# Side-chain substitutions in a minibinder against a BetI-type repressor domain

The target was a BetI-type transcriptional repressor C-terminal domain-containing protein from the Brucella/Ochrobactrum group.

Target sequence: MARWSDQGERQAIADETRDAVLDTIFNQWREIRTSGVSAEDALDGLTEGLLAAVASLITTVTVPERREAMPRLAANRLIHQFKITRERGLDPHD

Starting binder sequence: MRWTPSRSVLRRLASGLRAYATIRRGVLRLHRLAQAAEDPDSEAGILKQHMPPDRGELERLLEGFRDRWVARFLAREAALDAARRA

Here is the predicted structure of the unmutated complex.
């Protein structure tokens, strides 16, 4: 129980993963924006790509018999990330 | 006929591989924590039920994930290059 509920270790994994992924995303954003794509279209494409990558990764590491339940579990975790982001002072844009 | 990746493509490939390495490390850390779970109803116990119990199998699945991403990334970049030449 204590090993998984260690908020520090889970948070460290999340922070390291976020930072590594964001570096890649910002590089991709720069390339897309330089090509003349609007900021709205670039954000939409990057967001959809991130969600597809998350779904692909989670599906890859989930045993087949649990994959039907995973979309709901993943959605709950995403909702949690929006809460964390708001608490850090970054409100979601309308 | 054959496509040679530009420096920009190679730089972005290297960046993606570095991100993958961090993701792989995190997944394997989570797997260790999940496999140690004693309470099947805890968050870690639930994760344990969703992941392969064998670390070697998980590593092979992650390598497949990396290889598929690399292949799709390079194919897309080659297609974009071909379109610019046309």
């Amino acid at each position: 129980m204590a090993r998984w509920s260690d908020q520090g270790e889970r948070q460290a994994i999340a922070d390291e993963t976020r930072d590594a992924v964001l570096d890649t995303i910002f590089n991709q954003w720069r390339e897309i924006r330089t090509s003349g794509v609007s900021a709205e279209d670039a954000l939409d494409g990057l967001t959809e790509g991130l969600l597809a990558a998350v779904a692909s990764l989670i599906t890859t590491v989930t045993v087949p018999e649990r994959r039907e339940a995973m979309p709901r579990l993943a959605a709950n975790r995403l909702i949690h990330q929006f809460k964390i982001t708001r608490e850090r002072g970054l409100d979601p844009h309308d | 006929m054959r496509w040679t990746p530009s420096r920009s493509v190679l730089r972005r490939l290297a960046s993606g591989l570095r991100a993958y390495a961090t993701i792989r490390r995190g997944v394997l850390r989570l797997h260790r924590l999940a496999q140690a779970a004693e309470d099947p109803d805890s968050e870690a116990g639930i994760l344990k039920q969703h992941m392969p119990p064998d670390r070697g199998e998980l590593e092979r699945l992650l390598e497949g994930f990396r290889d598929r991403w690399v292949a799709r990334f390079l194919a897309r970049e080659a297609a974009l290059d071909a379109a610019r030449r046309a």

All structures and binding effects described here were computed, not measured.

## Binder helices 1 and 3, near target A20 and T60

The first step introduced Q49K/L61R into the starting binder. Q49, in helix 2, had hydrogen-bonded to target R66, and L61, in helix 3, had only grazed target T60. The pair was predicted to leave binding essentially as it was.

K49 merely brushed target V63 and R66. R61 lay against target T60 and hydrogen-bonded to the backbone of T60 and T62, although its positive charge came close to target R67. Elsewhere, binder E43 lost its hydrogen bond to target W4, and binder L62 left target V61. Gains and losses may have cancelled. The starting design remained the parent, the best design so far and the basis for the next step.

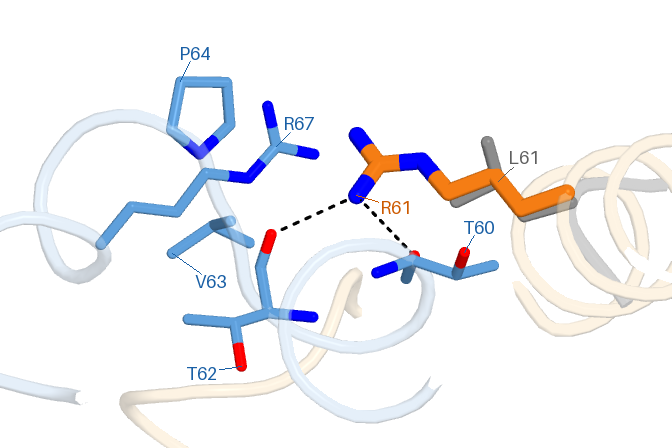
Binder substitution L61R near target T60, T62 and R67, with the old side chain in gray, the new one in orange and target residues in blue. Only one of the repeated predictions is pictured each time, with dashes for its possible hydrogen bonds; the description keeps to bonds found in a majority of the models.

The next step combined A19L with L61R. In helix 1, A19 had rested against target A20, while L61 had made only its glancing contact with target T60. In silico, the variant's affinity improved over the parent.

L19 reached beyond target A20 to V21 and T24, and R61 formed the same backbone hydrogen bonds as before. Leucine probably buried more of this largely nonpolar patch than alanine could, although its contribution was not isolated. A19L/L61R became the parent.

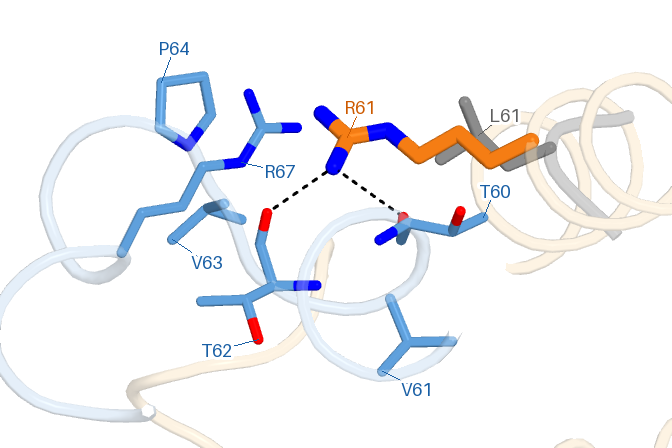
Binder substitution L61R with target T60 through P64 and R67.

G26Y/L33F/E43D followed. Binder G26 had grazed target I13, L33 had leaned on target E9, and E43, in helix 2, had formed salt bridges with target R10 and R77. Following these substitutions, predicted binding was greatly reduced.

No reliable bound arrangement emerged, so the new contacts were unknown. The aromatic rings may have crowded the helix 1 face, or the shorter aspartate may have fallen short of the arginines. The parent was kept.

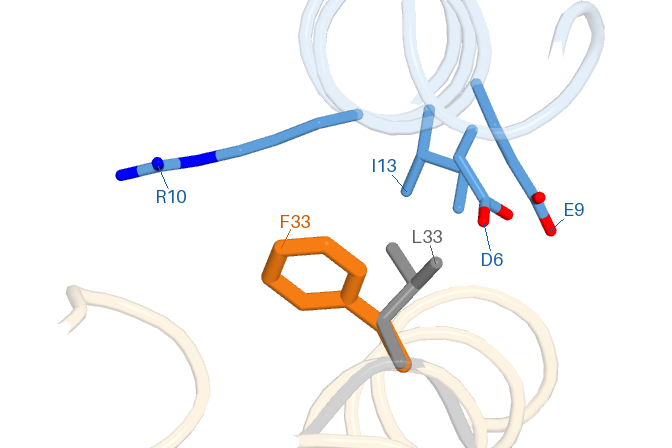
Binder substitution L33F with target D6, E9, R10 and I13.

R12H/L19Y altered helix 1, where R12 had contacted target E31 and L19 had covered target A20, V21 and T24. The calculation placed this variant far below the parent.

Its position on the target was uncertain. Tyrosine may have been too bulky for the patch that accommodated leucine, though histidine also removed a positive charge beside an acidic target residue. Neither substitution was retained.

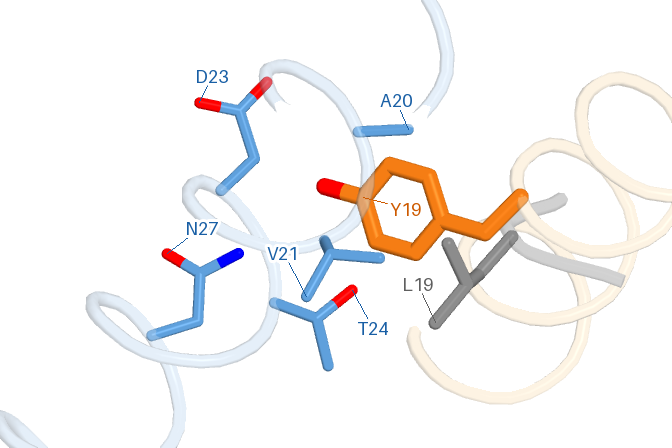
Binder substitution L19Y with target A20, V21, D23, T24 and N27.

In G26A/R68Q, the glycine that skimmed target I13 gained a methyl group, and the helix 3 arginine that hydrogen-bonded to target T60 became neutral. These substitutions were predicted to make little difference to binding.

A26 lightly touched target I13 and T17, and Q68 had no lasting contact. The R68 hydrogen bond therefore seemed dispensable, unless the alanine compensated for its loss. The parent stayed the same.

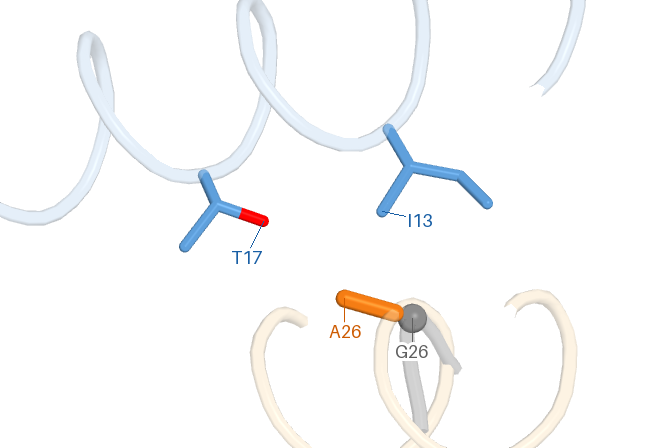
Binder substitution G26A with target I13 and T17.

L19Y/L58E replaced the leucine over target A20, V21 and T24, together with the helix 3 leucine that lay against target V61. The variant's computed affinity declined steeply relative to the parent.

The complex could not be modelled with confidence. Both variants containing Y19 had now behaved this way, which strengthened the suspicion of a size limit there. Glutamate beside a valine could also have been costly, because burying a charge strips away its water. The pair was discarded.

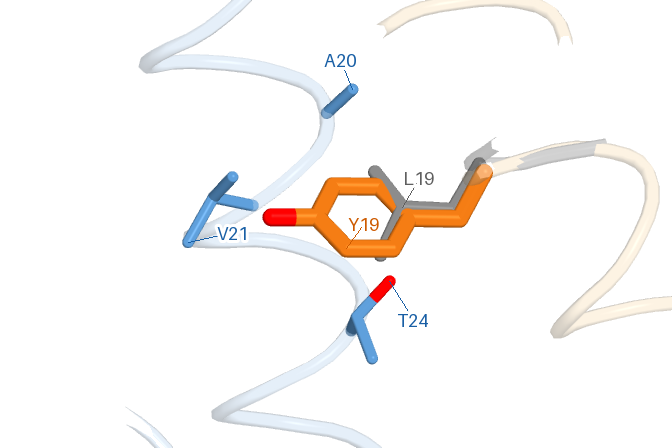
Binder substitution L19Y, laid onto the earlier design's pose, with target A20, V21 and T24.

I23P/E43D/L58H touched every helix. Binder I23 had contacted target L57, E43 had paired with target R10 and R77, and L58 had met target V61. With these substitutions, predicted binding was much weaker.

Again there was no dependable pose to inspect. Proline lacks the backbone NH needed within a helix, histidine is a polar replacement for leucine, and aspartate has less reach than glutamate. Any of them could have been responsible, and none was carried forward.

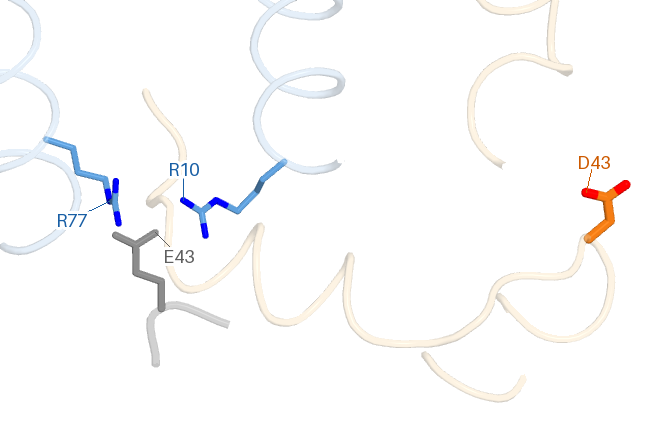
Binder substitution E43D, laid onto the earlier design's pose, with target R10 and R77.

## Binder helix 1, opposite target E9 and I13

The next step was R29G/Q49K. Binder R29 had formed salt bridges with target E9 and E16 and lain across I13, while Q49 had hydrogen-bonded to target R66. Modelling ranked the variant above the parent.

G29 kept only a faint contact with target I13, K49 lay against target R66, and binder L33 gained a contact with target R10. The lost salt bridges make this result hard to explain from contacts alone. Exposed ion pairs often contribute little, and removing the long arginine may have let the helix settle better, but neither substitution was tested singly. R29G/Q49K became the parent.

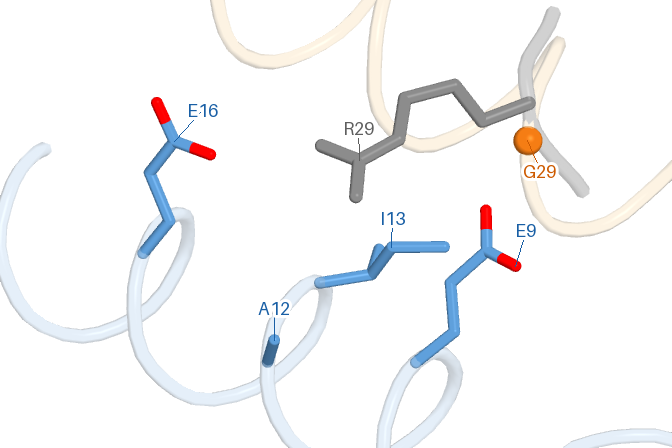
Binder substitution R29G with target E9, A12, I13 and E16.

L33Q/R61Q placed glutamine at separate sites. Binder L33 had nestled among target W4, E9 and R10, and R61 had hydrogen-bonded to the backbone of target T60 and T62. The pair was predicted to weaken binding greatly.

No trustworthy pose was obtained. Glutamine would offer a less hydrophobic surface to the tryptophan, and might not reach the backbone groups available to arginine. The parent was retained.

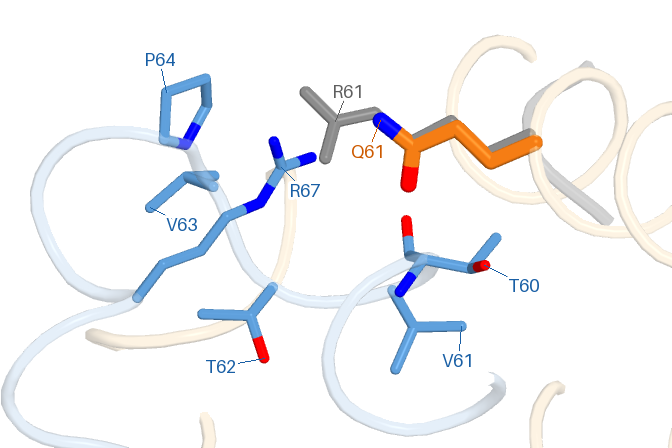
Binder substitution R61Q with target T60 through P64 and R67.

L30A/R68D changed the binder leucine that spanned target W4 and I13 and the arginine bonded to target T60. In silico, affinity fell far below that of the parent.

A30 lost target W4 and scarcely reached I13, while D68 made no persistent contact. Since removing the R68 hydrogen bond had been tolerated in G26A/R68Q, lost hydrophobic packing at position 30 was the likelier cause, though the new negative charge could have contributed. The variant was set aside.

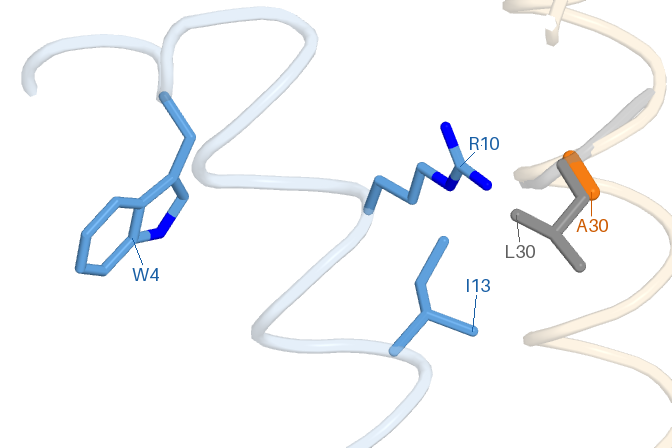
Binder substitution L30A with target W4, R10 and I13.

## Binder helix 2, beside target W4 and R66

A36M/L47M/K49L came next. Binder A36, in helix 1, had made no steady contact, while in helix 2, L47 had rested on target W4 and K49 on target R66. Following these substitutions, predicted binding was enhanced.

M36 reached target S5, M47 kept the contact with W4, and L49 only brushed V63 and R66. Binder E43 also regained a salt bridge with target R10. The long, flexible methionines may have fitted more closely around the target's N-terminal loop, although the credit could not be divided. This variant became the parent.

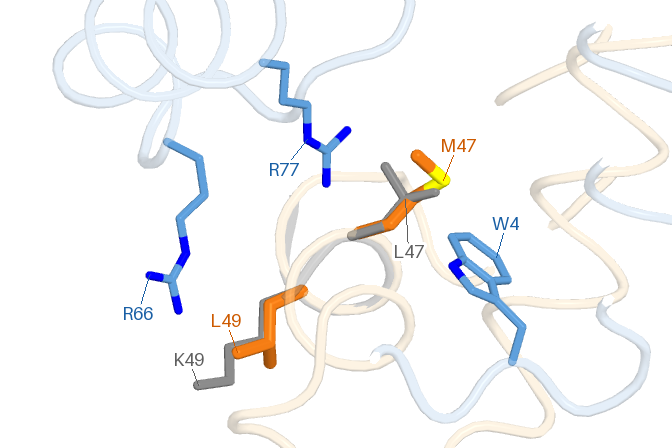
Binder substitutions K49L and L47M with target W4, R66 and R77.

In M47F/L49K/L80R, binder M47 had contacted target W4, L49 had grazed target V63 and R66, and L80, in helix 3, had made no regular contact with the target. The prediction placed the variant below the parent.

F47 lay against target R77 instead of W4, K49 made only light contacts, and R80 stayed clear of the target. Binder L33 and E43 lost their packing and hydrogen bond, respectively, to target W4, and M36 left target S5. A looser hold on this loop probably mattered. The parent was unchanged.

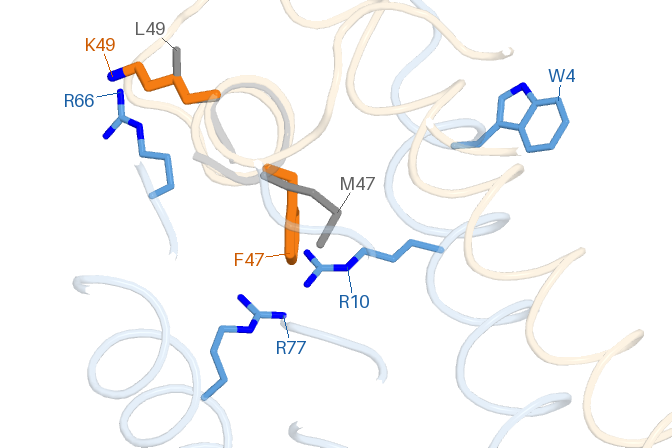
Binder substitutions M47F and L49K with target W4, R10, R66 and R77.

M47F/L49K was then tried with L80 intact, again replacing the methionine on target W4 and the leucine near target V63 and R66. This pair was predicted to leave binding about the same.

F47 now contacted target W4 and K49 lay along target R66, though binder E43 lost its salt bridge with target R10. The comparison implicated L80R in the preceding decline. Because position 80 had no stable target contact, the effect was presumably indirect, perhaps through the binder's own fold. The parent was kept.

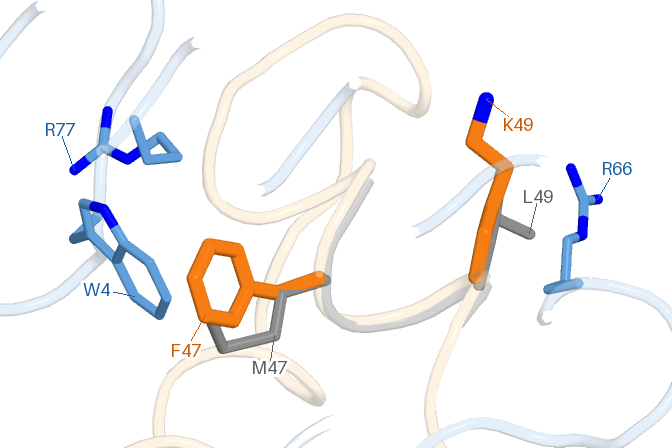
Binder substitutions L49K and M47F with target W4, R66 and R77.

## The helix 1 face, from target W4 to T24

L19I/L30V/R68K made chemically conservative changes. Binder L19 had covered target A20, V21 and T24, L30 had bridged target W4 and I13, and R68 had bonded to target T60. The variant's modelled affinity dropped sharply relative to the parent.

I19 kept the same partners, but V30 no longer reached target I13 and K68 made no stable contact. Binder T22 and V27 gained contacts with target T17 and V61, respectively, while binder L33 left target R10, M36 left S5, and E43 lost its hydrogen bond to W4. As with alanine, a shorter residue at position 30 may have underfilled the site. Isoleucine and valine, being β-branched, also suit helices less well than leucine. None of the substitutions was kept.

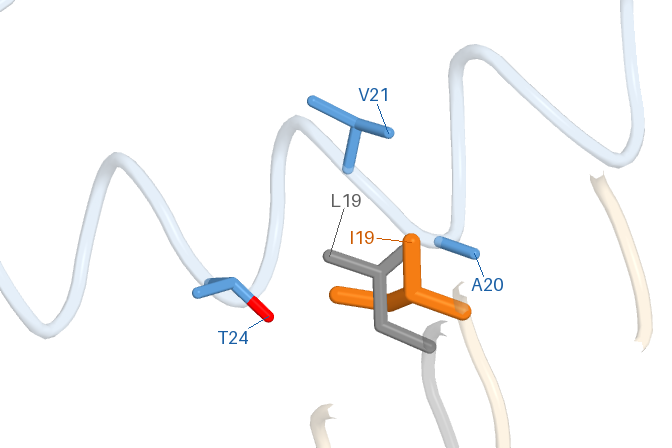
Binder substitution L19I with target A20, V21 and T24.

A34G/A44Q/L49F replaced binder alanines that both touched target W4, along with the leucine that skimmed target V63 and R66. Following the change, predicted binding was reduced.

G34 lost contact, Q44 met target R10 instead, and F49 only grazed target V63. Binder L33 exchanged target W4 for D6, and the M36 contact with target S5 and the E43 hydrogen bond to target W4 disappeared. The alanines had probably provided a close-fitting wall for the tryptophan. The parent was retained.

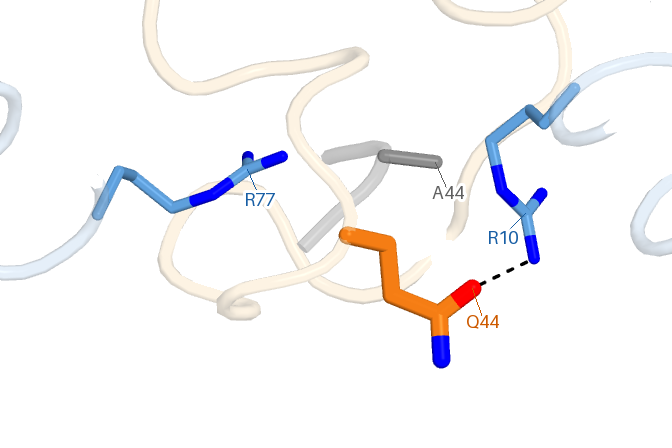
Binder substitution A44Q with target R10 and R77, with the old binder laid onto the new pose.

G29R/L49Q restored the starting residues where binder G29 lightly touched target I13 and L49 lightly touched target V63 and R66. The calculation put this variant far below the parent.

R29 recovered its salt bridges with target E9 and E16, and Q49 its hydrogen bond to target R66. However, binder T22 lost target E16, L33 exchanged target W4 for D6, and M36 lost target S5. Together with R29G/Q49K, this suggested that the polar contacts came at the expense of better packing nearby, although positions 29 and 49 had again changed together. The reversion was not adopted.

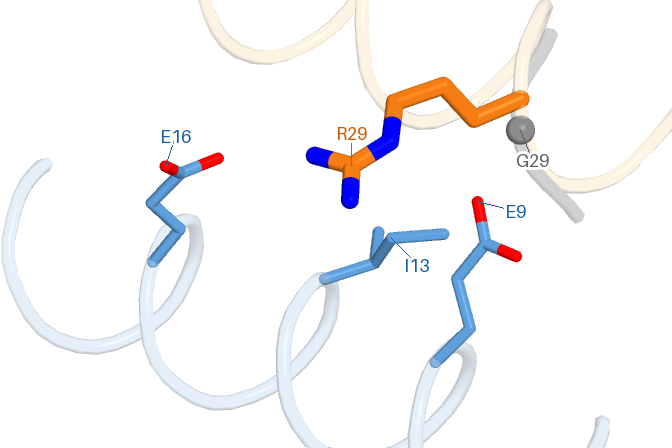
Binder substitution G29R with target E9, I13 and E16.

L19A/A34P/M47L altered the binder leucine over target A20, V21 and T24, and the alanine and methionine against target W4. These substitutions were predicted to weaken binding severely.

The binder shifted on the target. A19 scarcely reached target T24, P34 met D6, and L47 only brushed V61 and M70. Binder R12 gained a salt bridge with target E31, but L33, M36 and E43 lost interactions with the target's W4–S5 segment. Reduced packing at position 19 and a proline in helix 1 were both plausible causes. The parent stood.

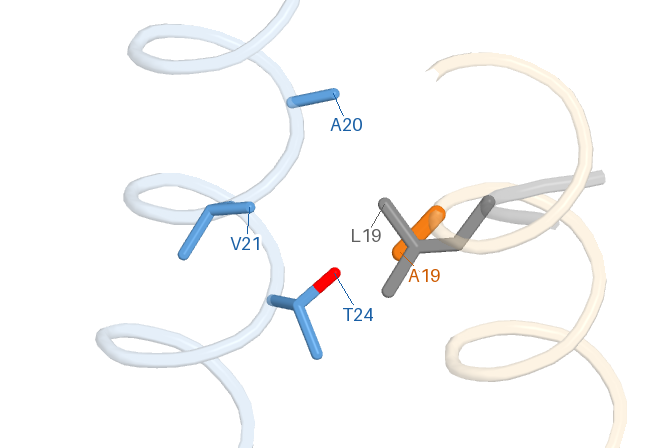
Binder substitution L19A with target A20, V21 and T24.

M47F/L49K/P53A changed the binder residues beside target W4 and R66, plus a loop proline that had no consistent target contact. In silico, affinity was on par with the parent.

F47 touched both target W4 and R77, K49 lay against the like-charged target R66, and A53 remained out of contact. The outcome resembled that of M47F/L49K, suggesting that P53 mattered little. The parent was not replaced.

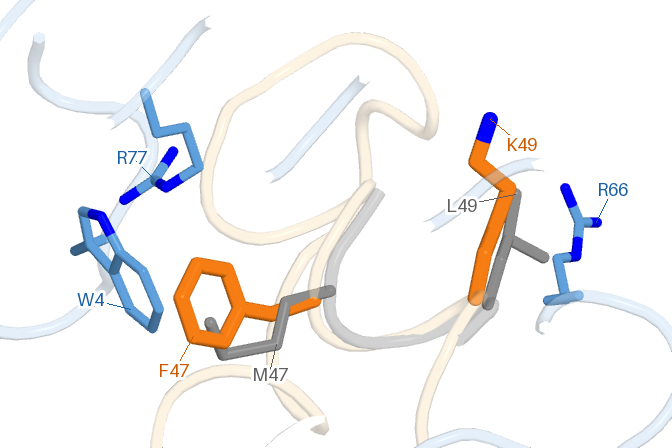
Binder substitutions M47F and L49K with target W4, R66 and R77.

## What the target wants from a binder

The best design carried A19L/R29G/A36M/L47M/Q49L/L61R. It had a confidently modelled interface and was predicted to bind far better than the starting design.

Final binder sequence: MRWTPSRSVLRRLASGLRLYATIRRGVLGLHRLAQMAEDPDSEAGIMKLHMPPDRGELERRLEGFRDRWVARFLAREAALDAARRA

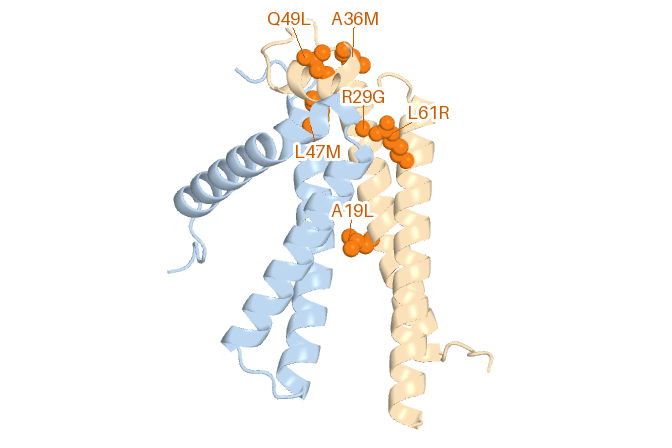
The whole final complex, with the target in pale blue, the binder in pale orange and side chains that differ from the start as orange spheres.

The predictions favored, above all, a close nonpolar enclosure for target W4. Binder L30, L33, A34, A44 and M47 supplied it, with M36 against target S5 and E43 bonding to target W4 and R10. The best design had leucine at positions 30 and 33, alanine at 34 and 44, and glutamate at 43, while position 47 also tolerated phenylalanine. Further along helix 1, the predictions favored leucine at position 19 over target A20, V21 and T24, and glycine rather than arginine at 29, where binder R25 and R32 instead paired with target E16 and E9.

Along target S56 to V63, the favored design combined hydrophobic binder I23, L58 and F65 with an arginine at 61 long enough to reach the target backbone. Binder H50 also hydrogen-bonded, backbone to backbone, with target V63, but neither H50 nor F65 was varied. Positions 49 and 53 appeared fairly permissive.

The predictions disfavored variants with tyrosine at 19, shortened side chains at 30 or 43, polar replacements at 33 or 58, proline within helix 1, or arginine at 80. Most of these substitutions were tested only in combination, so their individual roles remain inferences. Overall, the predictions favored preserving the packing around target W4 over adding salt bridges that came with its loss.